How does a small helical protein get a grip on a surface where the greasy patches lie right beside the charges? That was the chemical problem at this site, on a DUF4377 domain-containing protein from a Sphingobacteriales bacterium. A loop and a short helix offered rings to pack against, while the strands next door carried acidic and basic side chains that would need partners if they gave up their water. The structures I'll describe, and every verdict on binding, came from computation rather than measurement.

Here is the target: MRKYLLGAALLSVLAISCSKTKSMESATVIDTGDVAQGGCGYVLRLTDGGKDLRPTYLPSAFQHNGYKVKIKYSTAGEQFVCQTYPTNSVFELIELADIRRDFE

And here is the starting binder, 89 residues long: SDVEEIRKIINEIIRLFREIQRLAREAGDQEALDDIAELAEQFIELAKEARRTKNPKRLRFLLKVLQQMKAELEELMERFRRKRRRDDG

In the starting model, the binder's second helix ran past the target's S60, A61 and F62 and on to R101 and F103. Its third helix lay across the target's Y57 and P59 and the strand from E95 to R100. A script chose the replacements, always in the binder, and each variant was compared with the best design up to that point, which I'll call the parent sequence.

In the D35S and E75K variant, predicted recognition of the target was about equal to that of the parent sequence. Neither position, 35 on the second helix or 75 on the third, held a steady contact before or after. The binder shifted somewhat, but removing one charge and reversing another made no evident difference, and the parent stayed.

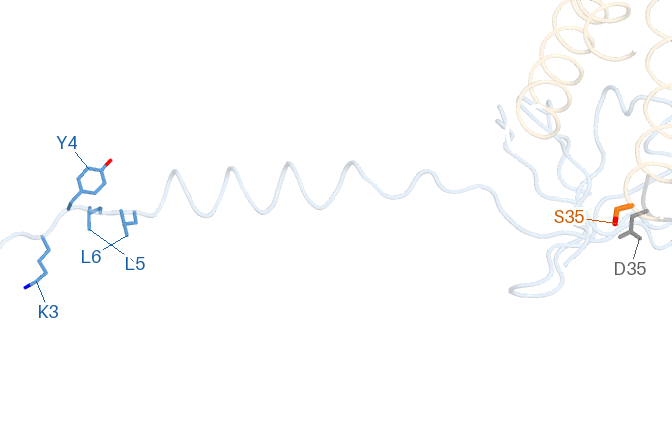
D35S with the target's K3, Y4, L5 and L6; in the close-ups, the old side chain is gray, the new one orange and the target's residues blue. Each close-up shows one of several predicted models, with close polar atoms joined by dashes; the text counts only contacts that most of the models share.

F61M with Q68N, against the parent sequence, was a predicted tie. The binder's F61, on the third helix, had spread its ring over the target's Y57, P59 and L96 through I99. Methionine kept most of that footprint but let go of A97 and D98. Meanwhile, asparagine at 68 made a hydrogen bond to the target's D98, which glutamine had only grazed. Perhaps a small loss and a small gain cancelled.

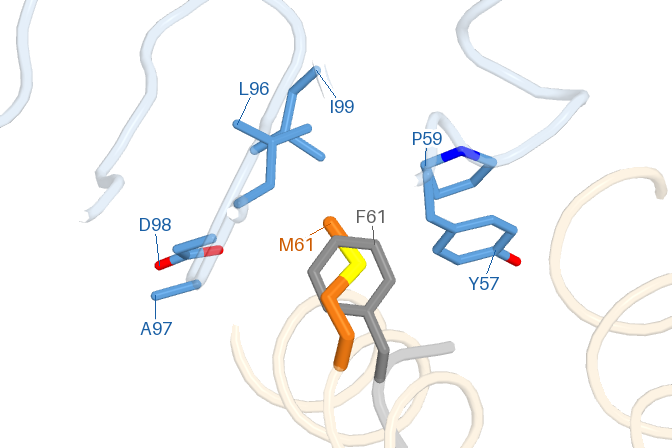
F61M with the target's Y57, P59 and L96 through I99.

Judged against the parent sequence, R58F with F61I conferred greatly diminished predicted binding. Phenylalanine at 58 leaned on the target's Y57, as arginine had, but isoleucine at 61 retained only Y57 and L96. The binder moved, and its Q42 and E45 lost contacts on the other helix. I suspect that isoleucine, branching close to the backbone, could not cover this patch, although R58F may share the blame.

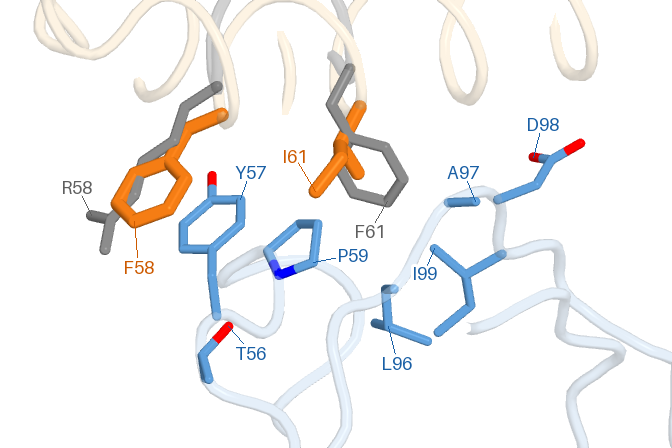
F61I and R58F with target residues including Y57, P59, L96 and I99.

Upon E38I and E75M, the complex was predicted to form less readily. The binder's E38, on the second helix, had made a salt bridge with the target's R101 and rested against F103. Isoleucine did neither, and the binder's Q42 also came away from the target's F62. Losing the arginine's partner seems a likely cost, but methionine at 75, though it found no steady contact, cannot be cleared.

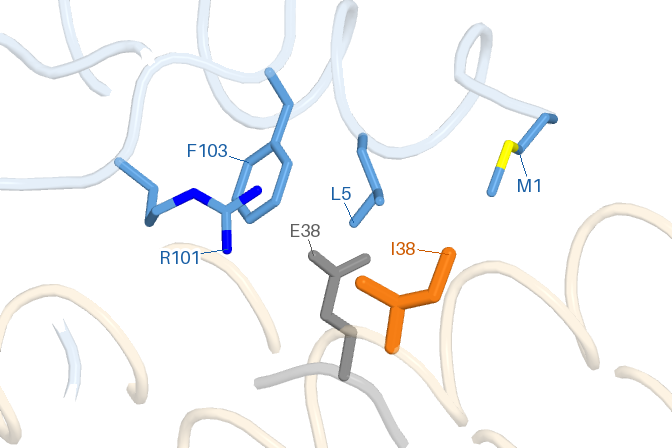
E38I with the target's M1, L5, R101 and F103.

The prediction marked variant E49T with L73N as strongly affinity-lowering. From the second helix, the binder's E49 had packed against the target's P59 and hydrogen-bonded to Y57 and to both the side chain and backbone of S60. The shorter threonine only brushed Y57 and S60. In the shifted complex, the binder's Q42 gained a hydrogen bond to the target's A61 backbone, while E45 lost one to the target's H64. Position 73 had no steady target contact, but asparagine in place of leucine might also have weakened the binder's own fold.

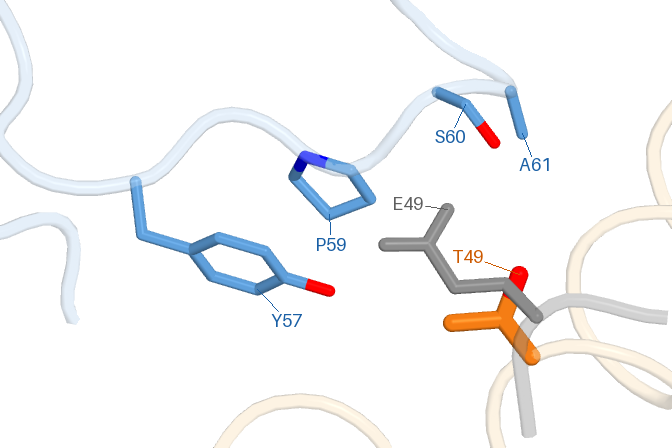
E49T with the target's Y57, P59, S60 and A61.

The way I read the prediction, E45D with E75L was a large loss for binding. The binder's E45 had lain against the target's A61 and reached H64 with a hydrogen bond, while E75 had no steady partner. The variant could not be placed on the target with any confidence, so I have no new contacts to tell you whether the shorter acid or the added leucine was at fault.

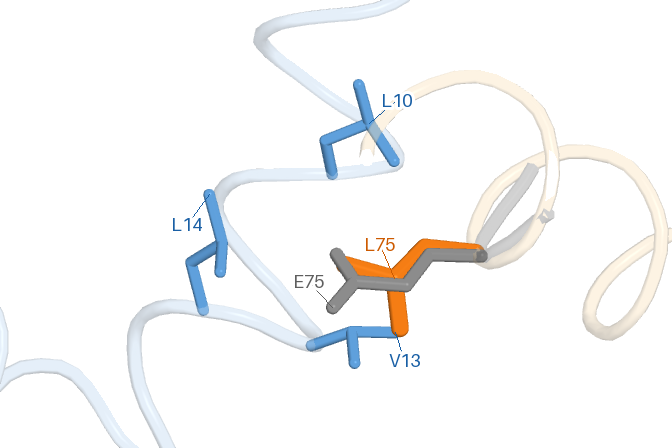
E75L, laid onto the parent's pose, with the target's L10, V13 and L14.

In the E49R and R79Q variant, predicted recognition was far poorer than in the parent sequence, and again no reliable arrangement emerged. The binder's R79, late in the third helix, had merely grazed the target's A8, so my suspicion falls on position 49. A carboxylate accepts hydrogen bonds from hydroxyls and backbone amides, whereas arginine is a bulky donor. Both threonine and arginine would have abandoned the chemistry that glutamate offered the target's Y57 and S60.

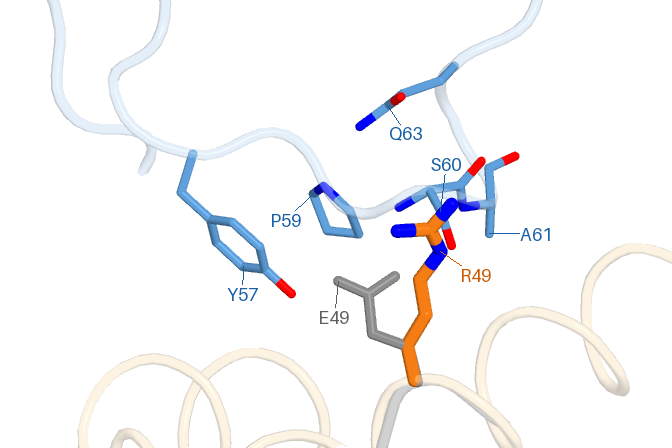
E49R, laid onto the parent's pose, with the target's Y57, P59, S60, A61 and Q63.

D35I with R86E, set against the parent sequence, gave the predicted advantage to the variant, which became the new parent. The binder shifted, yet neither position 35 nor position 86, near the end of the third helix, had a steady target contact before or after. The contacts did not explain this gain.

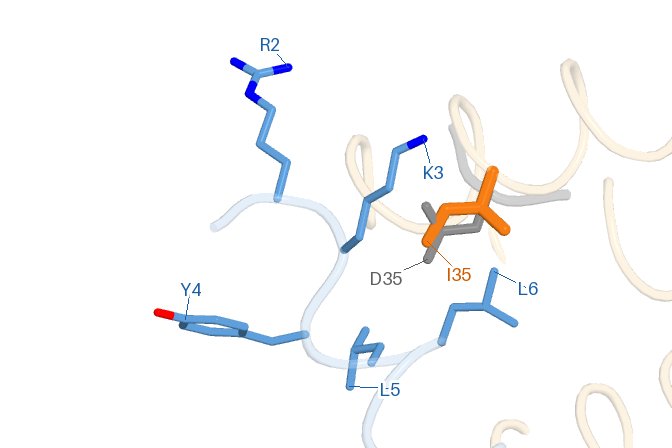
D35I with the target's R2 through L6.

Relative to that parent sequence, Q68S with A71E conferred improved predicted binding, and both were carried forward. On the third helix, Q68 had only brushed the target's R100, whereas serine hydrogen-bonded to D98. The new glutamate at 71 formed a salt bridge with the target's K20, where alanine had offered nothing. The binder's V65 also settled against the target's I99, although E45 lost its bond to H64 and E72 its salt bridge to R100. A small side chain at 68 may have let the helix sit closer to the strand, but I can't divide the credit.

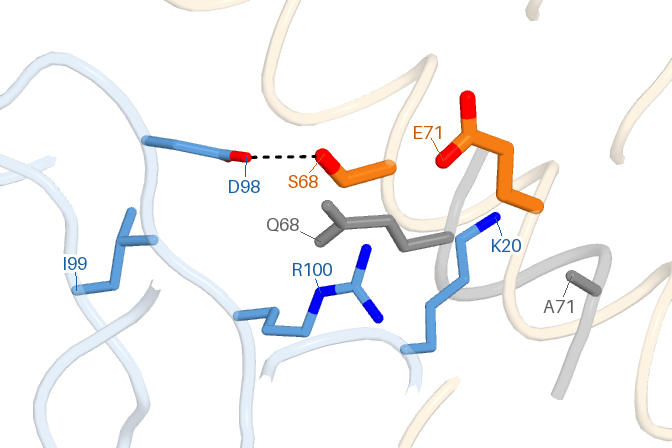
Q68S and A71E with the target's K20, D98, I99 and R100.

With R58K and K64R, the complex was predicted to form about as readily, so the parent stayed. These third-helix positions still packed against the target's Y57 and D98, respectively. Lysine and arginine both offer a long stalk with a positive tip, and apparently either would serve.

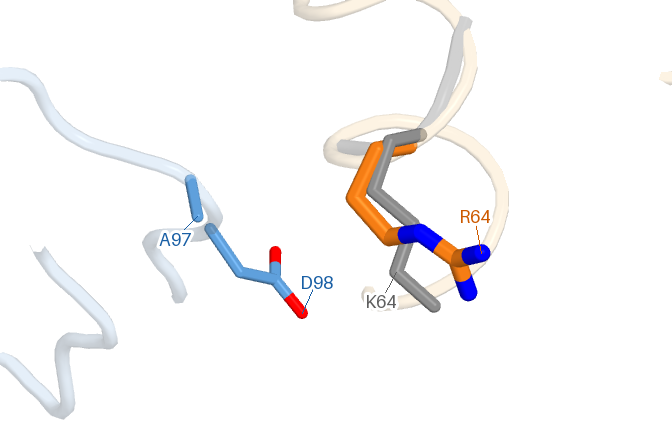
K64R with the target's A97 and D98.

Variant F61L with R79H came out of the computation as affinity-preserving. Leucine matched the ring's contacts in this parent, covering the target's Y57, P59 and L96 through D98. So an aromatic side chain did not seem essential, and leucine, like methionine, branches less awkwardly near the backbone than isoleucine or not at all. Histidine gave up the packing that the binder's R79 had by then acquired against the target's V13 and I16, and only grazed A9. The binder's I35 also left the target's F103, which it had come to touch in the parent.

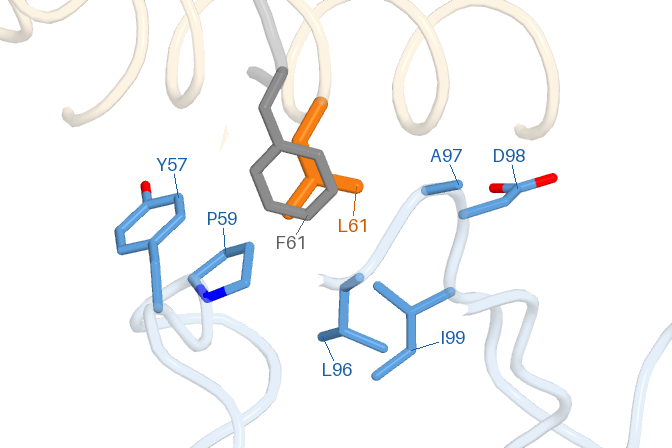
F61L with the target's Y57, P59 and L96 through I99.

As I see it, E31K with R79V was a non-event for predicted binding. Position 31, on the second helix, had no steady target contact with either charge. Valine at 79 lost the target's V13 and I16 at no apparent cost, suggesting that this contact with the target's N-terminal stretch contributed little.

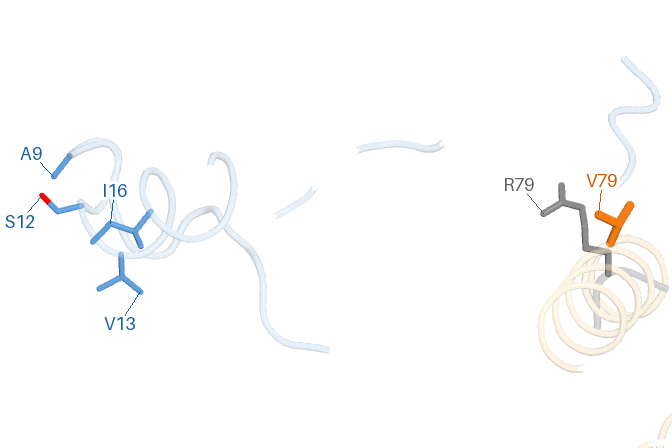
R79V with the target's A9, S12, V13 and I16.

In the K57R and R79K variant, predicted recognition roughly equalled that of the parent sequence. Near the start of the third helix, arginine at 57 kept the salt bridge that lysine had made with the target's E95, as you might expect from another long, basic side chain. Lysine at 79 let go of the target's V13 and I16.

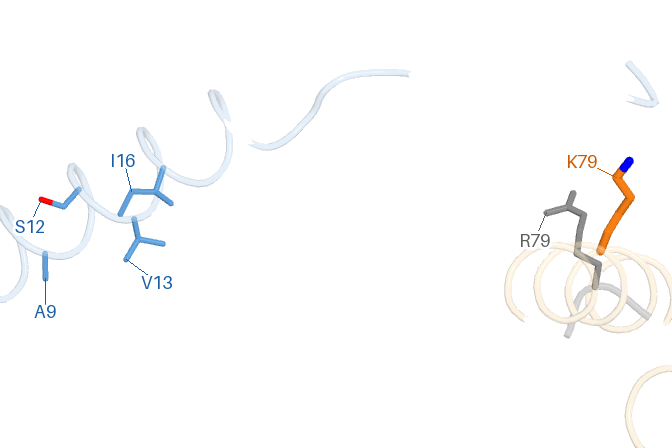
R79K with the target's A9, S12, V13 and I16.

Between D34R with R79E and the parent sequence, the predicted result was a draw. Position 34, on the second helix, stayed without a steady partner, and glutamate at 79 lost the target's V13 and I16. Even reversing the charge there seemed to be tolerated.

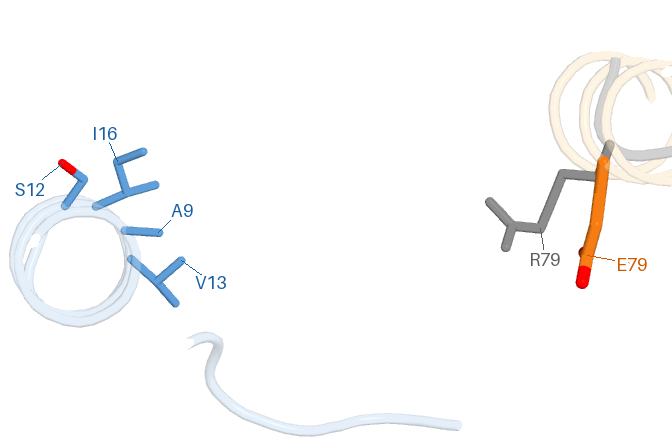
R79E with the target's A9, S12, V13 and I16.

Compared with the parent sequence, K57Y with E75W conferred diminished predicted binding. Tyrosine could not replace the salt bridge to the target's E95, and tryptophan lost the contact that the binder's E75 made with the target's K20 in this parent. Neither ring found a steady partner. Both replacements removed a charge facing an opposite charge, so either could have mattered.

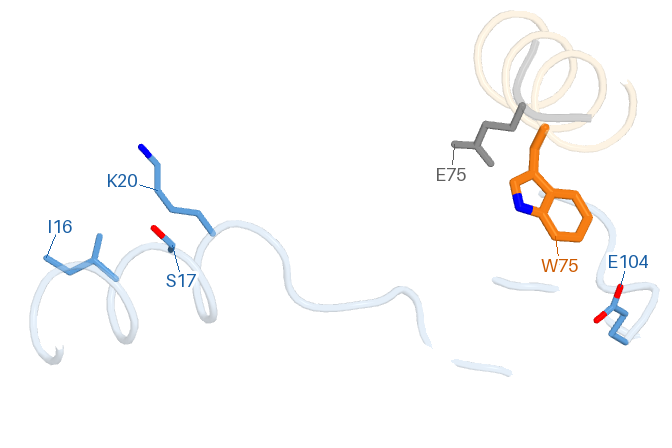
E75W with the target's I16, S17, K20 and E104.

Upon E38D and K83V, the complex was expected to form just about as readily. Aspartate, though shorter, kept both the salt bridge to the target's R101 and the packing against F103. Set that beside isoleucine, and the charge at 38 looked more important than the length. Valine at 83, on the third helix, gave up only a glancing touch on the target's A9.

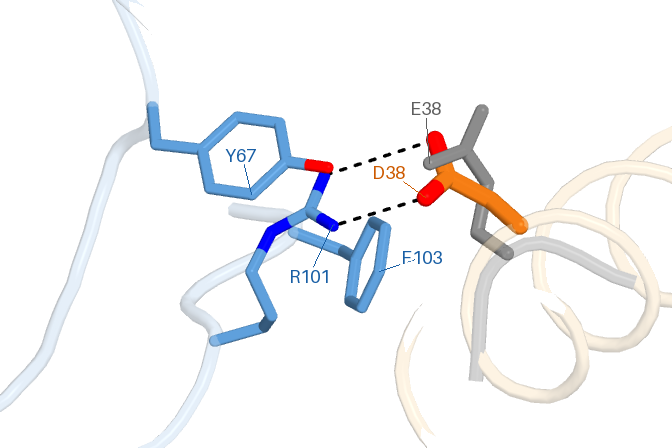
E38D with the target's Y67, R101 and F103.

Variant E72T with R79V was predicted to be affinity-lowering. The binder's E72 had lightly touched the target's R100 and R101; threonine brushed R100 and also V13, L14 and S17. Valine packed against the target's A9 and V13, and the binder's D29, I35 and L76 picked up contacts in that same N-terminal stretch. At the main site, however, I35 lost the target's F103 and V65 lost I99. Because R79V had been tolerated earlier, I suspect E72T, which removed an acid beside two arginines. The new contacts evidently did not compensate.

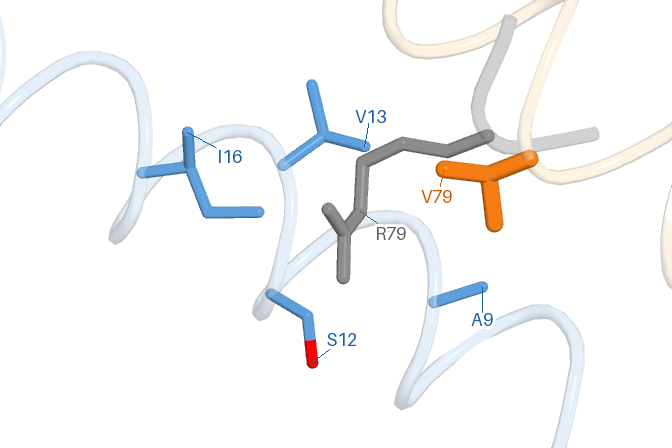
R79V with the target's A9, S12, V13 and I16.

To my eye, Q42I with F80L was a gain for predicted binding, and it became the parent sequence. On the second helix, Q42 had packed against the target's F62 and R101 and hydrogen-bonded to the backbone of A61. Isoleucine kept the packing and dropped the bond. A hydrocarbon may suit the space beside a phenyl ring and an arginine's stalk better than an amide, which is costly to strip of water. Position 80 had no steady target contact either way, but leucine could have helped through the binder's fold.

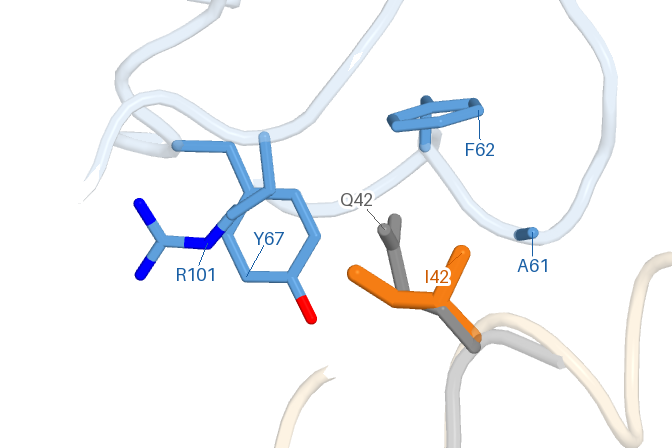
Q42I, with the old binder laid onto the new pose, and the target's A61, F62, Y67 and R101.

In the E45D and K64R variant, predicted recognition was on a par with that of the parent sequence, which was kept. Aspartate retained the target's A61 and added packing and a hydrogen bond at S60. Arginine formed a salt bridge with the target's D98, which lysine had only grazed. Those additions brought no clear gain. Still, E45D was tolerated here, which casts suspicion on E75L for the earlier large loss, although the parent had changed in between.

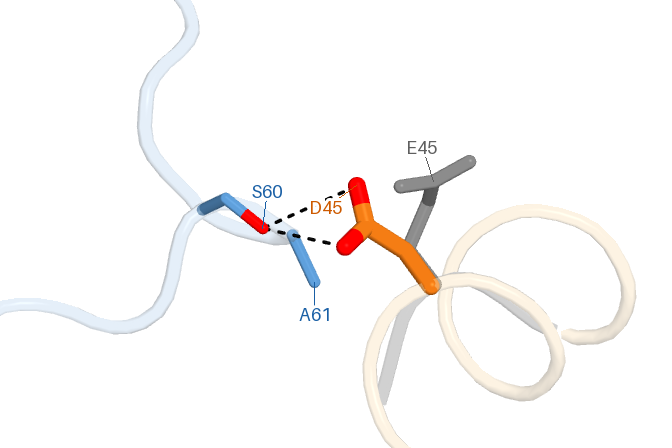
E45D with the target's S60 and A61.

The best design overall therefore carried D35I, Q42I, Q68S, A71E, F80L and R86E. It was predicted to bind far better than the starting binder, with a confidently modelled interface.

Here is its sequence: SDVEEIRKIINEIIRLFREIQRLAREAGDQEALDIIAELAEIFIELAKEARRTKNPKRLRFLLKVLQSMKEELEELMERLRRKRREDDG

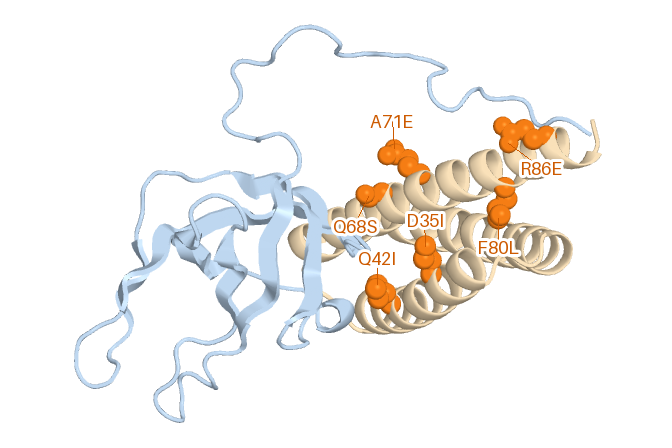
The whole final complex, with the target pale blue, the binder pale orange and the side chains that differ from the start as orange spheres.

So what did this target want? Bearing in mind that replacements always came in pairs, the predictions favored a hydrophobic center. That meant phenylalanine, leucine or methionine at binder position 61, over the target's Y57, P59 and L96, flanked by the binder's L62 and V65. On the second helix, the binder's L46 met the target's A61, I42 met F62 and R101, and I35 and L39 met F103.

Around that center, they favored matched polar groups: glutamate at binder position 49 for the target's Y57 and S60, either acid at 38 for R101, and lysine or arginine at 57 for E95. Serine at 68 bonded to the target's D98 and R100 in the final model, with the binder's E72 also against R100. Either basic residue served at 58 and 64, while 79 accepted a wide range.

The predictions argued against replacing the binder's E49, removing the charge at 38, 57 or 72, pairing isoleucine at 61 with phenylalanine at 58, or putting a hydrophobic residue at 75. And they gave little reason to chase the target's N-terminal stretch at the expense of the main site.